Mutating an antibody Fv against an ArsR/SmtB family transcription factor

The target was a metalloregulator of the ArsR/SmtB family from Gammaproteobacteria, possibly a single domain of that protein. Members of this family are typically DNA-binding repressors that respond to metal ions.

Target sequence: MASHAVELLKAMANEWRLMILCQLADGEKTVSELQSILGLSQSALSQHLAVLRRERVVSARKHAQSVSYSLAGEAAPKVMHTLHEVFCEAQGGE

Starting Fv: VH: DVQLVESGGGLVQPGGSRKLSCAASGFTFSDYHMHWVRQAPEMGLEWVAYINDEGNTTYYGDTVKGRFTISRDNPKNTLFLQMTSLRSEDTAMYYCARTKVYEGSKPEWFDYWGQGTSVTVSS VL: NIMLTQSPSSLAVSAGERVTMSCKSTQSHLYGSIFPNPLAWYQQKPGQSPKLLIYWTSNRASGVPDRFTGSGSGTDFTLTINSVQPEDLAVYYCHQNDVPRTFGGGTKLEIK

In silico complex, binder last:
């Protein structure tokens, strides 16, 4: 139980991985779309996606010659929602 | 010094074709994603096309999709835009612009722009 | 497509005045407020190509004077010039890097 929570938090504790998750929150995106938006090298993006996939935060879907990613499970979206509530309130809460 | 020099513009008839070039120097071209951005006379900026650093991923604006092809030759430090089925609304100054491929810092999109090459599609 | 609406379309001010211009998008990512959006500002002086001023909403590009400040979140973004100088005569464009990429229509700044 606590071990799974720690691994989830470790997977999310990176600025680039959080940005990837934010992009996927609006729906599935291909690897090429994510690269174009974020500007990472293919190798750097692949390494981050591998971390997220290993911890089952995202899932990959292969279609024809492209690979797409989407959020997996409910845990990461709930953590992201909490971060949004804590850090992005118009009321000045930090 | 960083330079991006566009060429290949000029006057062309509607329905015609034109291939633009962008010569890069002063930096490692293959470390950059590349773009074409255009500006019609007295108008704002419109993004036209994207190609990644390796040249294997491309995206196009809706107004040019199916008519324009972006490509690059990394050994020759050159970016291209092949334009076909040209229309009067394609009349614009065409800029090439770069975006650094990043592995650890936030990217600065379009941190350098060329001087532009003018394309006029006259009726 | 995400559309960007800039306002005002033009303005004229005296040197030394503070100027604020707006860029509003038609939509944002679900959690776009958690991190600065990849919203950029470009300056285009007469007869020149655009130059990057601000990236990731609030980061000044290298060589950009302190008087330029970017801010905003969600769908509402601003560029502020704290004390306008004569050389700031330009059109200012905002830009978002989602697919397809779009620019705002521009805000033309004139100095009286």
């Amino acid at each position: 139980m606590a071990s799974h929570a720690v691994e989830l938090l470790k997977a999310m504790a990176n600025e680039w991985r959080l940005m990837i998750l934010c992009q996927l929150a609006d729906g599935e995106k291909t690897v090429s779309e994510l690269q174009s938006i974020l500007g990472l090298s293919q190798s750097a993006l692949s390494q981050h996606l591998a971390v997220l996939r290993r911890e089952r935060v995202v899932s990959a879907r292969k279609h024809a010659q492209s690979v797409s990613y989407s959020l997996a499970g409910e845990a990461a979206p709930k953590v992201m929602h909490t971060l949004h509530e804590v850090f992005c309130e118009a009321q000045g809460g930090e | 010094d960083v330079q991006l020099v566009e060429s290949g513009g000029g006057l062309v008839q509607p329905g015609g074709s034109r291939k633009l070039s962008c010569a890069a120097s002063g930096f490692t071209f293959s470390d950059y994603h590349m773009h074409w951005v255009r500006q019609a006379p007295e108008m704002g900026l419109e993004w036209v096309a994207y190609i990644n650093d390796e040249g294997n991923t491309t995206y196009y604006g809706d107004t040019v999709k199916g008519r324009f092809t972006i490509s690059r030759d990394n050994p020759k430090n050159t970016l291209f835009l092949q334009m076909t089925s040209l229309r009067s609304e394609d009349t614009a100054m065409y800029y090439c612009a770069r975006t650094k491929v990043y592995e650890g810092s936030k990217p600065e999109w379009f941190d350098y722009w060329g001087q532009g090459t003018s394309v006029t599609v006259s009726s | 497509n995400i559309m960007l609406t800039q306002s005002p379309s033009s303005l004229a001010v005296s040197a030394g005045e503070r100027v604020t211009m707006s860029c509003k998008s038609t939509q944002s990512h679900l959690y776009g407020s958690i991190f600065p959006n990849p919203l950029a500002w470009y300056q285009q002086k007469p007869g020149q190509s655009p130059k990057l001023l601000i990236y990731w909403t609030s980061n000044r590009a290298s060589g950009v004077p302190d008087r330029f400040t970017g801010s905003g979140s969600g769908t509402d973004f601003t560029l502020t010039i704290n004390s306008v100088q004569p050389e700031d005569l330009a059109v200012y464009y905002c830009h978002q890097n989602d697919v397809p990429r779009t620019f705002g229509g521009g805000t033309k700044l004139e100095i009286k």

The site considered here was largely helical, comprising parts of the target segments E15 to A44 and M80 to C88, with loop residues at D26, K29, T30 and G39 to S41. Numbering runs sequentially along each chain, without an antibody scheme. Antibody residues carry the prefix VH or VL, and all others belong to the target. The structures and binding effects were computed, and only experiment could confirm them.

Each mutant was built on and compared with the reference, the best design up to that point. The starting Fv, the initial reference, could not be placed reliably on the target, so its residues had no assignable contacts.

The first mutant, VH S105P + VL N97H, altered both third complementarity-determining regions (CDR-H3 and CDR-L3). Its predicted effect was negative. Neither the rigid proline nor the histidine came with a dependable binding mode, leaving no contacts to explain the result.

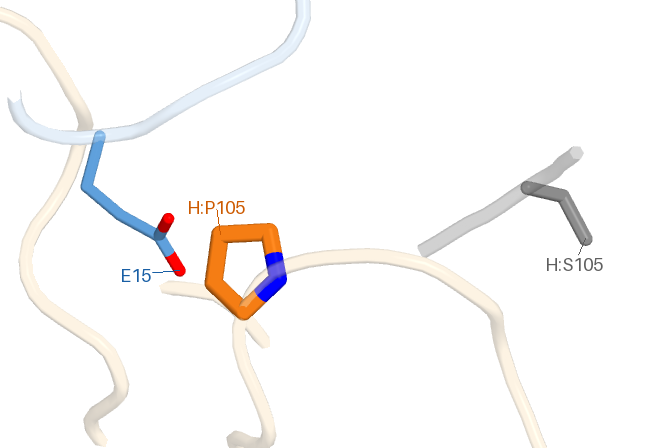
VH S105P near target E15, with the earlier Fv overlaid and, as in all close-ups, the old side chain gray, the new one orange and target residues blue. Dashes in these pictures mark polar contacts in a single prediction; only those that persist from model to model count as bonds in the text.

VH E103V + VL N97V replaced polar residues in the same loops with small, branched hydrophobic ones. The predicted effect was again negative, and the position of the Fv remained uncertain.

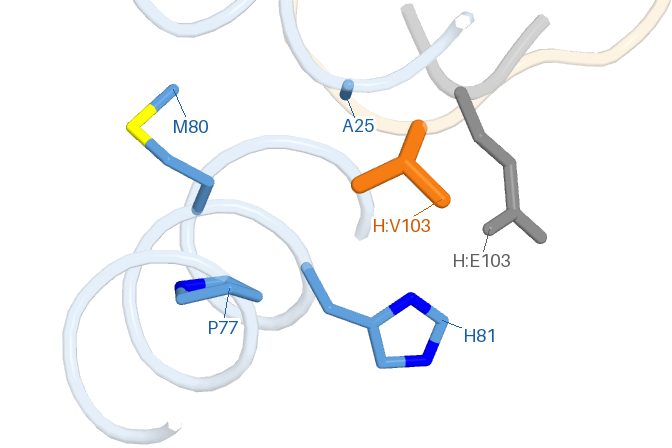
VH E103V in overlay, with target A25, P77, M80 and H81.

In VH Y59T + VL Y31H, tyrosines in CDR-H2 and CDR-L1 gave way to smaller polar residues. This had a negative predicted effect, with no trustworthy complex from which to infer a cause.

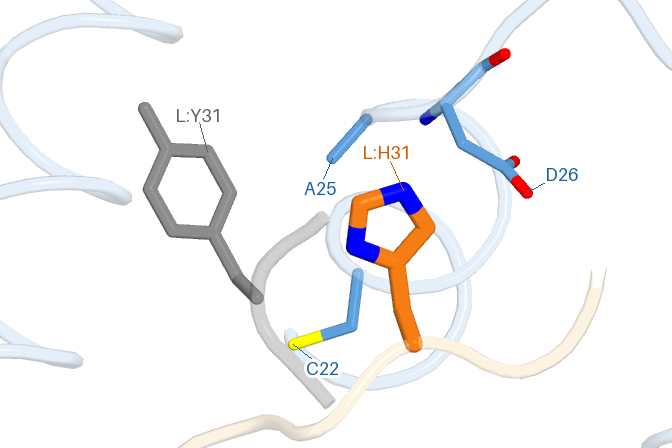
VL Y31H in overlay, with target C22, A25 and D26.

VH E103Y + VL R101T removed an acid from CDR-H3 and a base from CDR-L3. The predicted effect was negative, and the model still offered no credible interface.

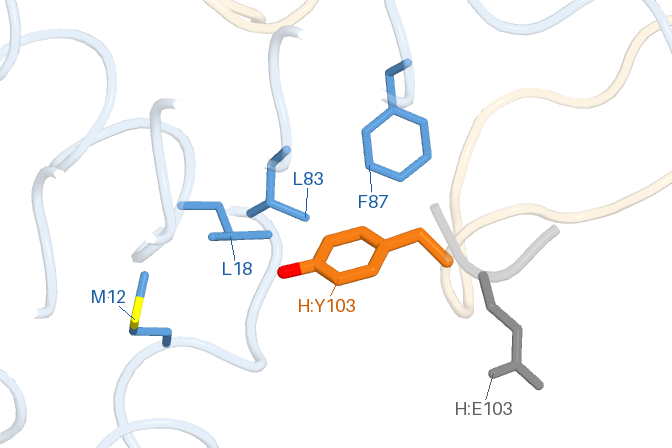
VH E103Y in overlay, with target M12, L18, L83 and F87.

VH T57S + VL Y31F was conservative, deleting a methyl group in CDR-H2 and a hydroxyl in CDR-L1. Its predicted effect was also negative, and the binding mode stayed unresolved.

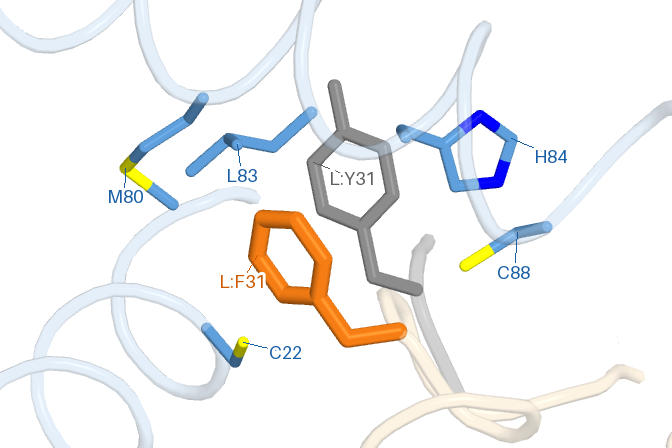
VL Y31F in overlay, with target C22, M80, L83, H84 and C88.

VH Y50R + VH N56G introduced a positive charge and a flexible glycine into CDR-H2. A negative effect was predicted, again without a reliable placement, and the starting Fv remained the reference.

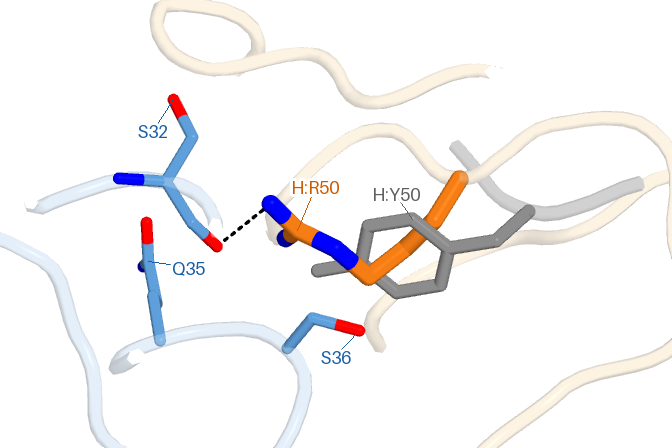
VH Y50R with target S32, Q35 and S36.

VH Y59M + VH E103D put a flexible hydrophobic residue in CDR-H2 and shortened the acid in CDR-H3. The predicted effect was positive, and this mutant became the reference. An interface could now be read, in which VH M59 lay against E33 while VH D103 had no persistent partner. The shorter acid may have favored a suitable loop conformation, but the contributions of the two mutations could not be separated.

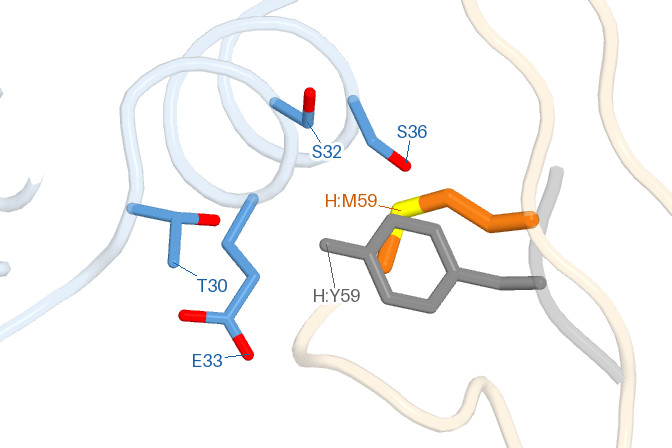
VH Y59M with target T30, S32, E33 and S36.

VH M59Y + VH F110D restored tyrosine in place of the methionine touching E33 and replaced a CDR-H3 phenylalanine that had no stable target contact. The predicted effect was strongly positive, and both mutations were carried forward. VH Y59 packed against S32, E33 and S36 and hydrogen-bonded to the E33 backbone, suggesting that a ring with a hydroxyl suited this polar helix. VH D110 stayed clear of the target, so any influence was probably indirect. Elsewhere, VH H33 met Q35, VH T57 hydrogen-bonded to S32, and the VH G104 backbone bonded to W16, while VL I34 lost F87 and C88 and VL F35 lost L18.

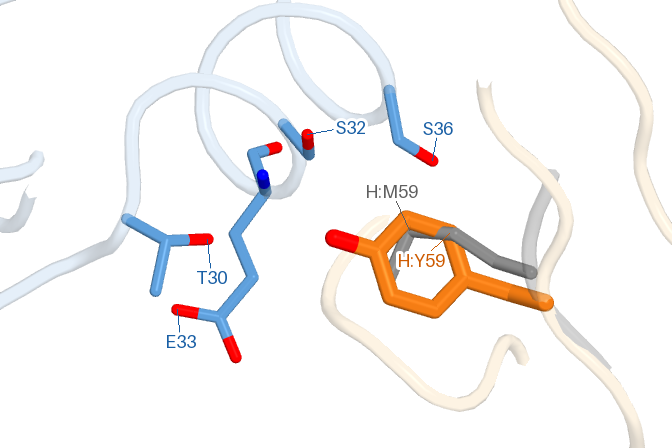
VH M59Y with target T30, S32, E33 and S36.

VH E54D + VH T99R changed a CDR-H2 glutamate that grazed Q42 and a CDR-H3 threonine without a lasting contact. For this pair the predicted effect was negative. VH D54 still only brushed Q42, VH R99 found no partner, and VL N97 lost its packing on I37. A bulky charge at the base of CDR-H3 may have disturbed the neighboring loops.

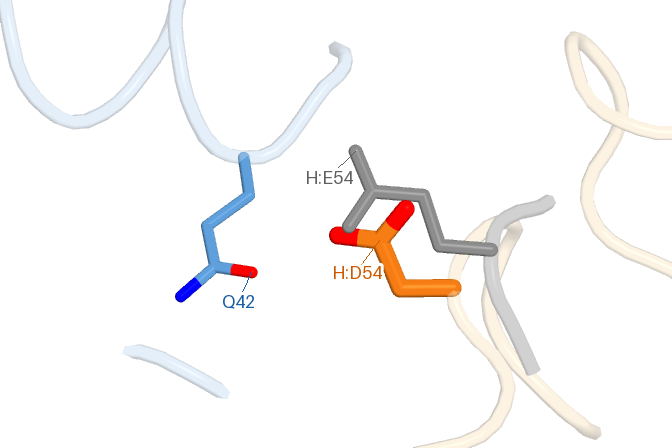
VH E54D with target Q42.

VL S33Y + VL N97G altered a CDR-L1 serine that hydrogen-bonded to H84 and touched C88, and an asparagine that packed on I37 and bonded to its backbone. The predicted effect was about neutral, and the reference was kept. VL Y33 spread across H84, F87, C88 and Q91, whereas VL G97 only skimmed S36 and I37. The wider aromatic contact may have offset the lost hydrogen bonds.

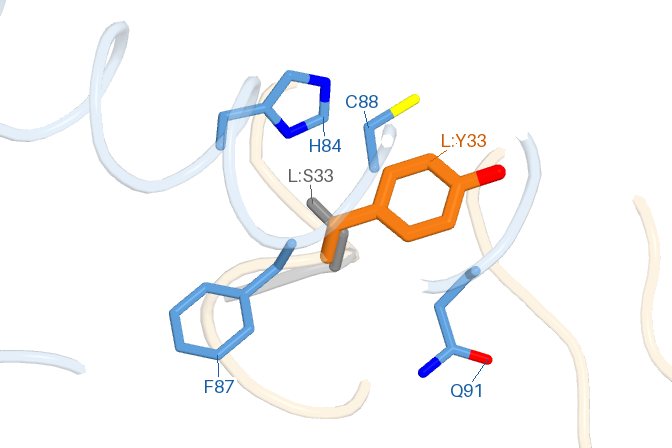
VL S33Y with target H84, F87, C88 and Q91.

VH W109A + VL Y31E removed a CDR-H3 tryptophan lightly touching I37, L38 and G39, and a tyrosine resting on A25, M80, H81 and H84. The predicted effect was positive, making this the new reference. VH A109 had no steady contact and VL E31 merely grazed A25, but VL L30 now packed on C22 and VL F35 regained L18. VH P107 lost its contact with E15, and hydrogen bonds from the VL L30 backbone to D26 and from VL S33 to H84 were lost. Removing the bulky rings perhaps let CDR-L1 settle against the hydrophobic face around L18 and C22.

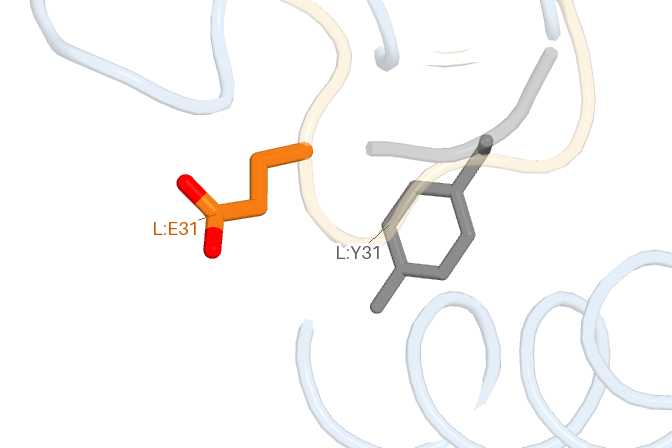
VL Y31E in overlay, with no target residue near enough to be drawn.

VH T99R + VH S105P changed the non-contacting threonine together with a serine whose backbone hydrogen-bonded to W16. Here the predicted effect was strongly negative. VH R99 again had no partner, and VH P105 only grazed E15. VH V101 left S41 and took over the W16 packing and G39 backbone bond from VH Y102, while VH H33 gained a bond to the L40 backbone. CDR-H3 thus appeared to slip by one residue, plausibly because proline restricts the backbone and lacks an amide hydrogen, although the arginine may have contributed.

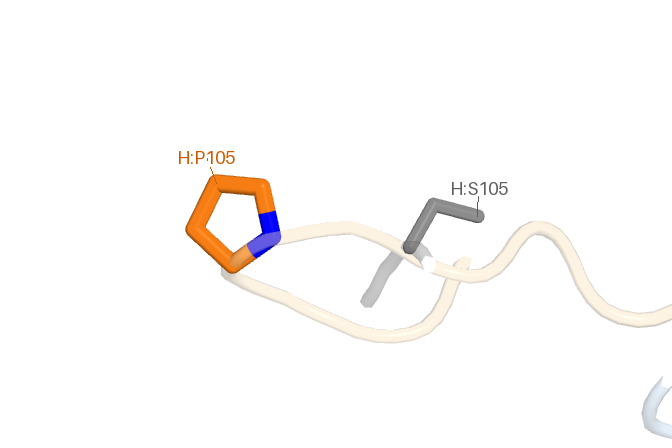
VH S105P in overlay, with no target residue within drawing range.

VH N52L + VH K100Q replaced a CDR-H2 asparagine hydrogen-bonded to Q35 and a CDR-H3 lysine in marginal contact with G39. A large negative effect was predicted, and the Fv could no longer be placed with confidence. Leucine cannot reproduce the side-chain bond to Q35, which is a plausible cause, though the lysine may also have supported its loop.

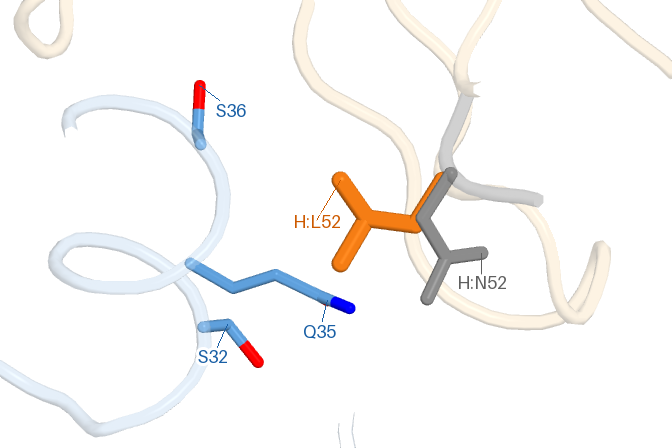
VH N52L laid onto the reference complex, with target S32, Q35 and S36.

VL S33L + VL N97D changed the serine, which now touched C22 and bonded to H84 through its backbone, and the asparagine still engaged with I37. The predicted effect was strongly negative, with no dependable binding mode. Since tyrosine and glycine had been tolerated together at these positions, added bulk or a lost bond alone seemed an insufficient explanation. A negative charge against I37 and its backbone may have been costly.

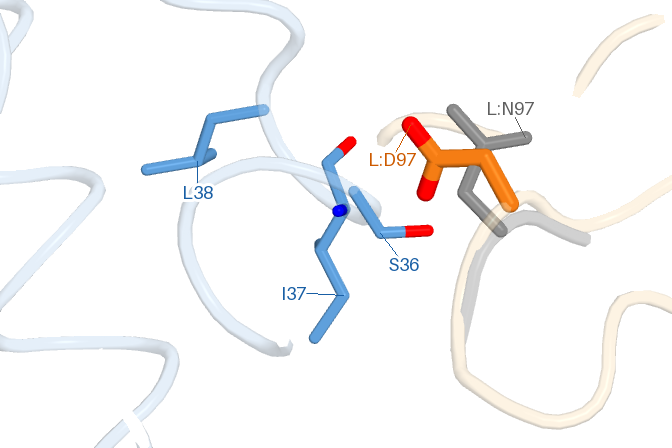
VL N97D laid onto the reference complex, with target S36, I37 and L38.

VH E54S + VL G32S modified the glutamate at the edge of Q42 and a CDR-L1 glycine that brushed M80, H81 and H84. Its predicted effect was negative. Neither serine held a contact, and VL L30 came away from C22. The glycine may have permitted a loop shape that kept this leucine in place.

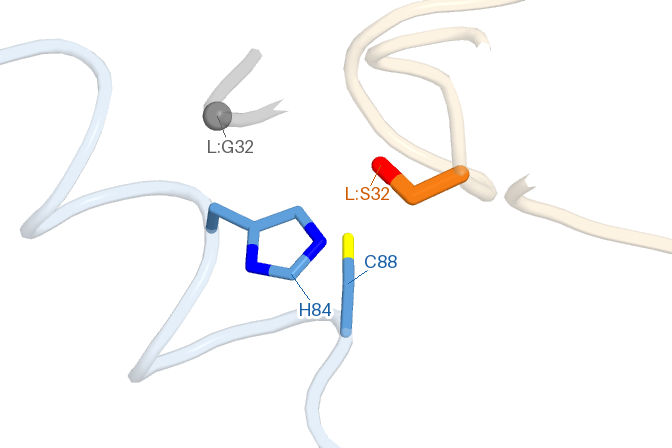
VL G32S in overlay, with target H84 and C88.

VL N37T + VL N97L exchanged a CDR-L1 asparagine with no regular target contact and the asparagine that bonded to and packed on I37. The predicted effect proved negative. VL T37 remained unengaged and VL L97 only grazed I37, while VL L30 traded its packing on C22 for a backbone bond to D26. Leucine apparently gave up the polar contact without providing better packing.

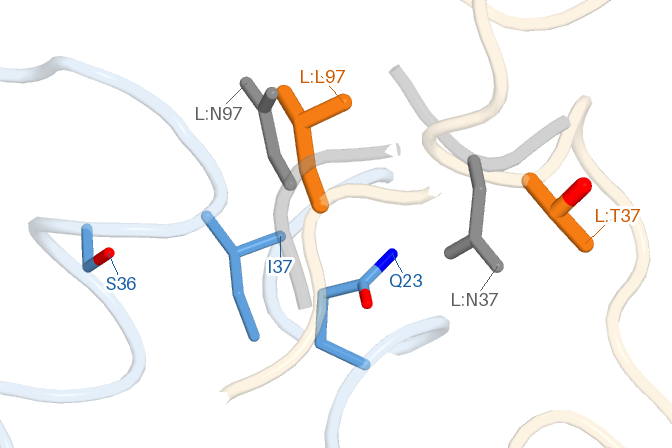
VL N97L + VL N37T with target Q23, S36 and I37.

VH Y50L + VH N52S shrank a tyrosine that lay against S36 and the asparagine bonded to Q35. The predicted effect was negative and large, and no reliable complex remained. Serine may have been too short to reach Q35, and leucine a poor substitute for the flat ring. Both mutants altering VH N52 lost a defined binding mode, although each carried a second mutation.

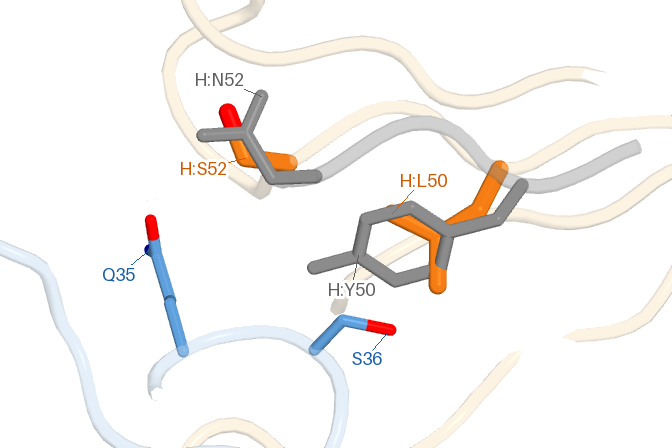
VH Y50L + VH N52S with target Q35 and S36.

VH S105P + VH A109W replaced the serine whose backbone bonded to W16 and restored tryptophan at a position then out of contact. This gave a negative predicted effect. VH P105 only skimmed N14 and W16, VH W109 made no steady contact, and VH Y102 lost L40. The backbone bond to W16 had again disappeared with proline, consistent with a need for an amide hydrogen there.

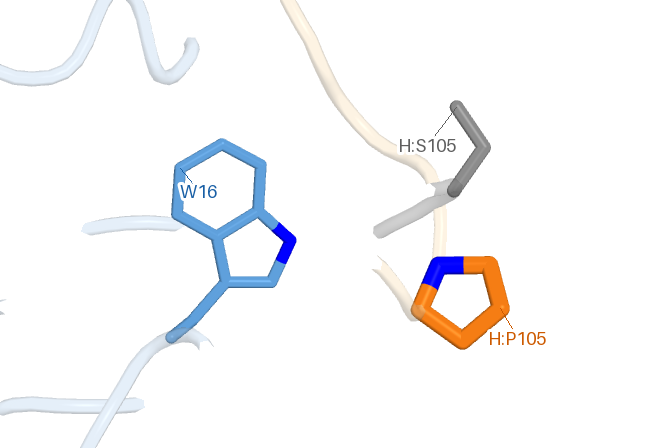
VH S105P with target W16.

The best design overall was therefore the reference carrying VH E103D + VH W109A + VH F110D + VL Y31E. Its predicted binding was far better than that of the starting Fv, although the modelled interface was only moderately confident.

Final Fv: VH: DVQLVESGGGLVQPGGSRKLSCAASGFTFSDYHMHWVRQAPEMGLEWVAYINDEGNTTYYGDTVKGRFTISRDNPKNTLFLQMTSLRSEDTAMYYCARTKVYDGSKPEADDYWGQGTSVTVSS VL: NIMLTQSPSSLAVSAGERVTMSCKSTQSHLEGSIFPNPLAWYQQKPGQSPKLLIYWTSNRASGVPDRFTGSGSGTDFTLTINSVQPEDLAVYYCHQNDVPRTFGGGTKLEIK

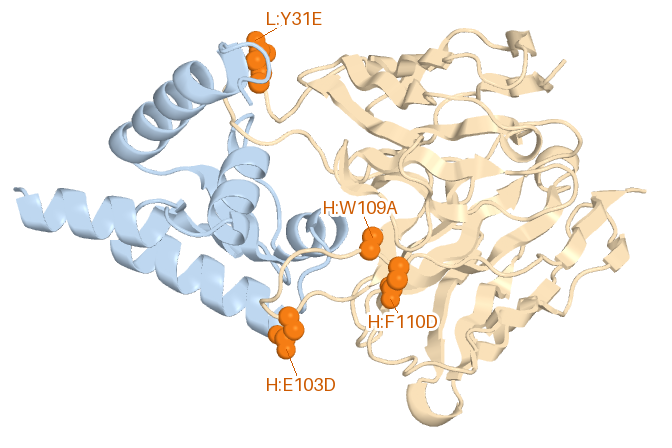
The final complex, with the target pale blue, the Fv pale orange and side chains differing from the start as orange spheres.

The predictions favored polar and aromatic side chains along the target helix from S32 to S36. There, VH N52 hydrogen-bonded to Q35, VH T57 to S32 and VH Y59 to the E33 backbone, while VH Y50 packed on S36 and VH H33 bridged Q35 and G39. The adjoining loop was held by VH Y102, whose backbone paired with G39 and S41, and by VH V101 and the short acid VH D103 at S41. W16 received packing from VH Y102 and VH P107 and a backbone bond from VH S105.

On the VL side, the models favored hydrophobic residues, with VL L30 and VL F35 on the patch formed by L18, M19 and C22, VL W56 on M19 and L38, VL I34 on L83 and VL P38 on I37. Polar contacts completed the interface, as VL N97 and VL R101 bonded to the backbones of I37 and S36, and VL D98 formed a salt bridge with K29.

Because mutations came in pairs, the cautions are provisional. The predictions argued against proline at VH 105, arginine at VH 99, replacement of VH N52 or VL G32, and aspartate or leucine at VL 97. They gave no reason to keep large aromatics at VH 109, VH 110 or VL 31, and instead favored preserving the hydrogen bonds from S32 to S41 and the hydrophobic packing around C22.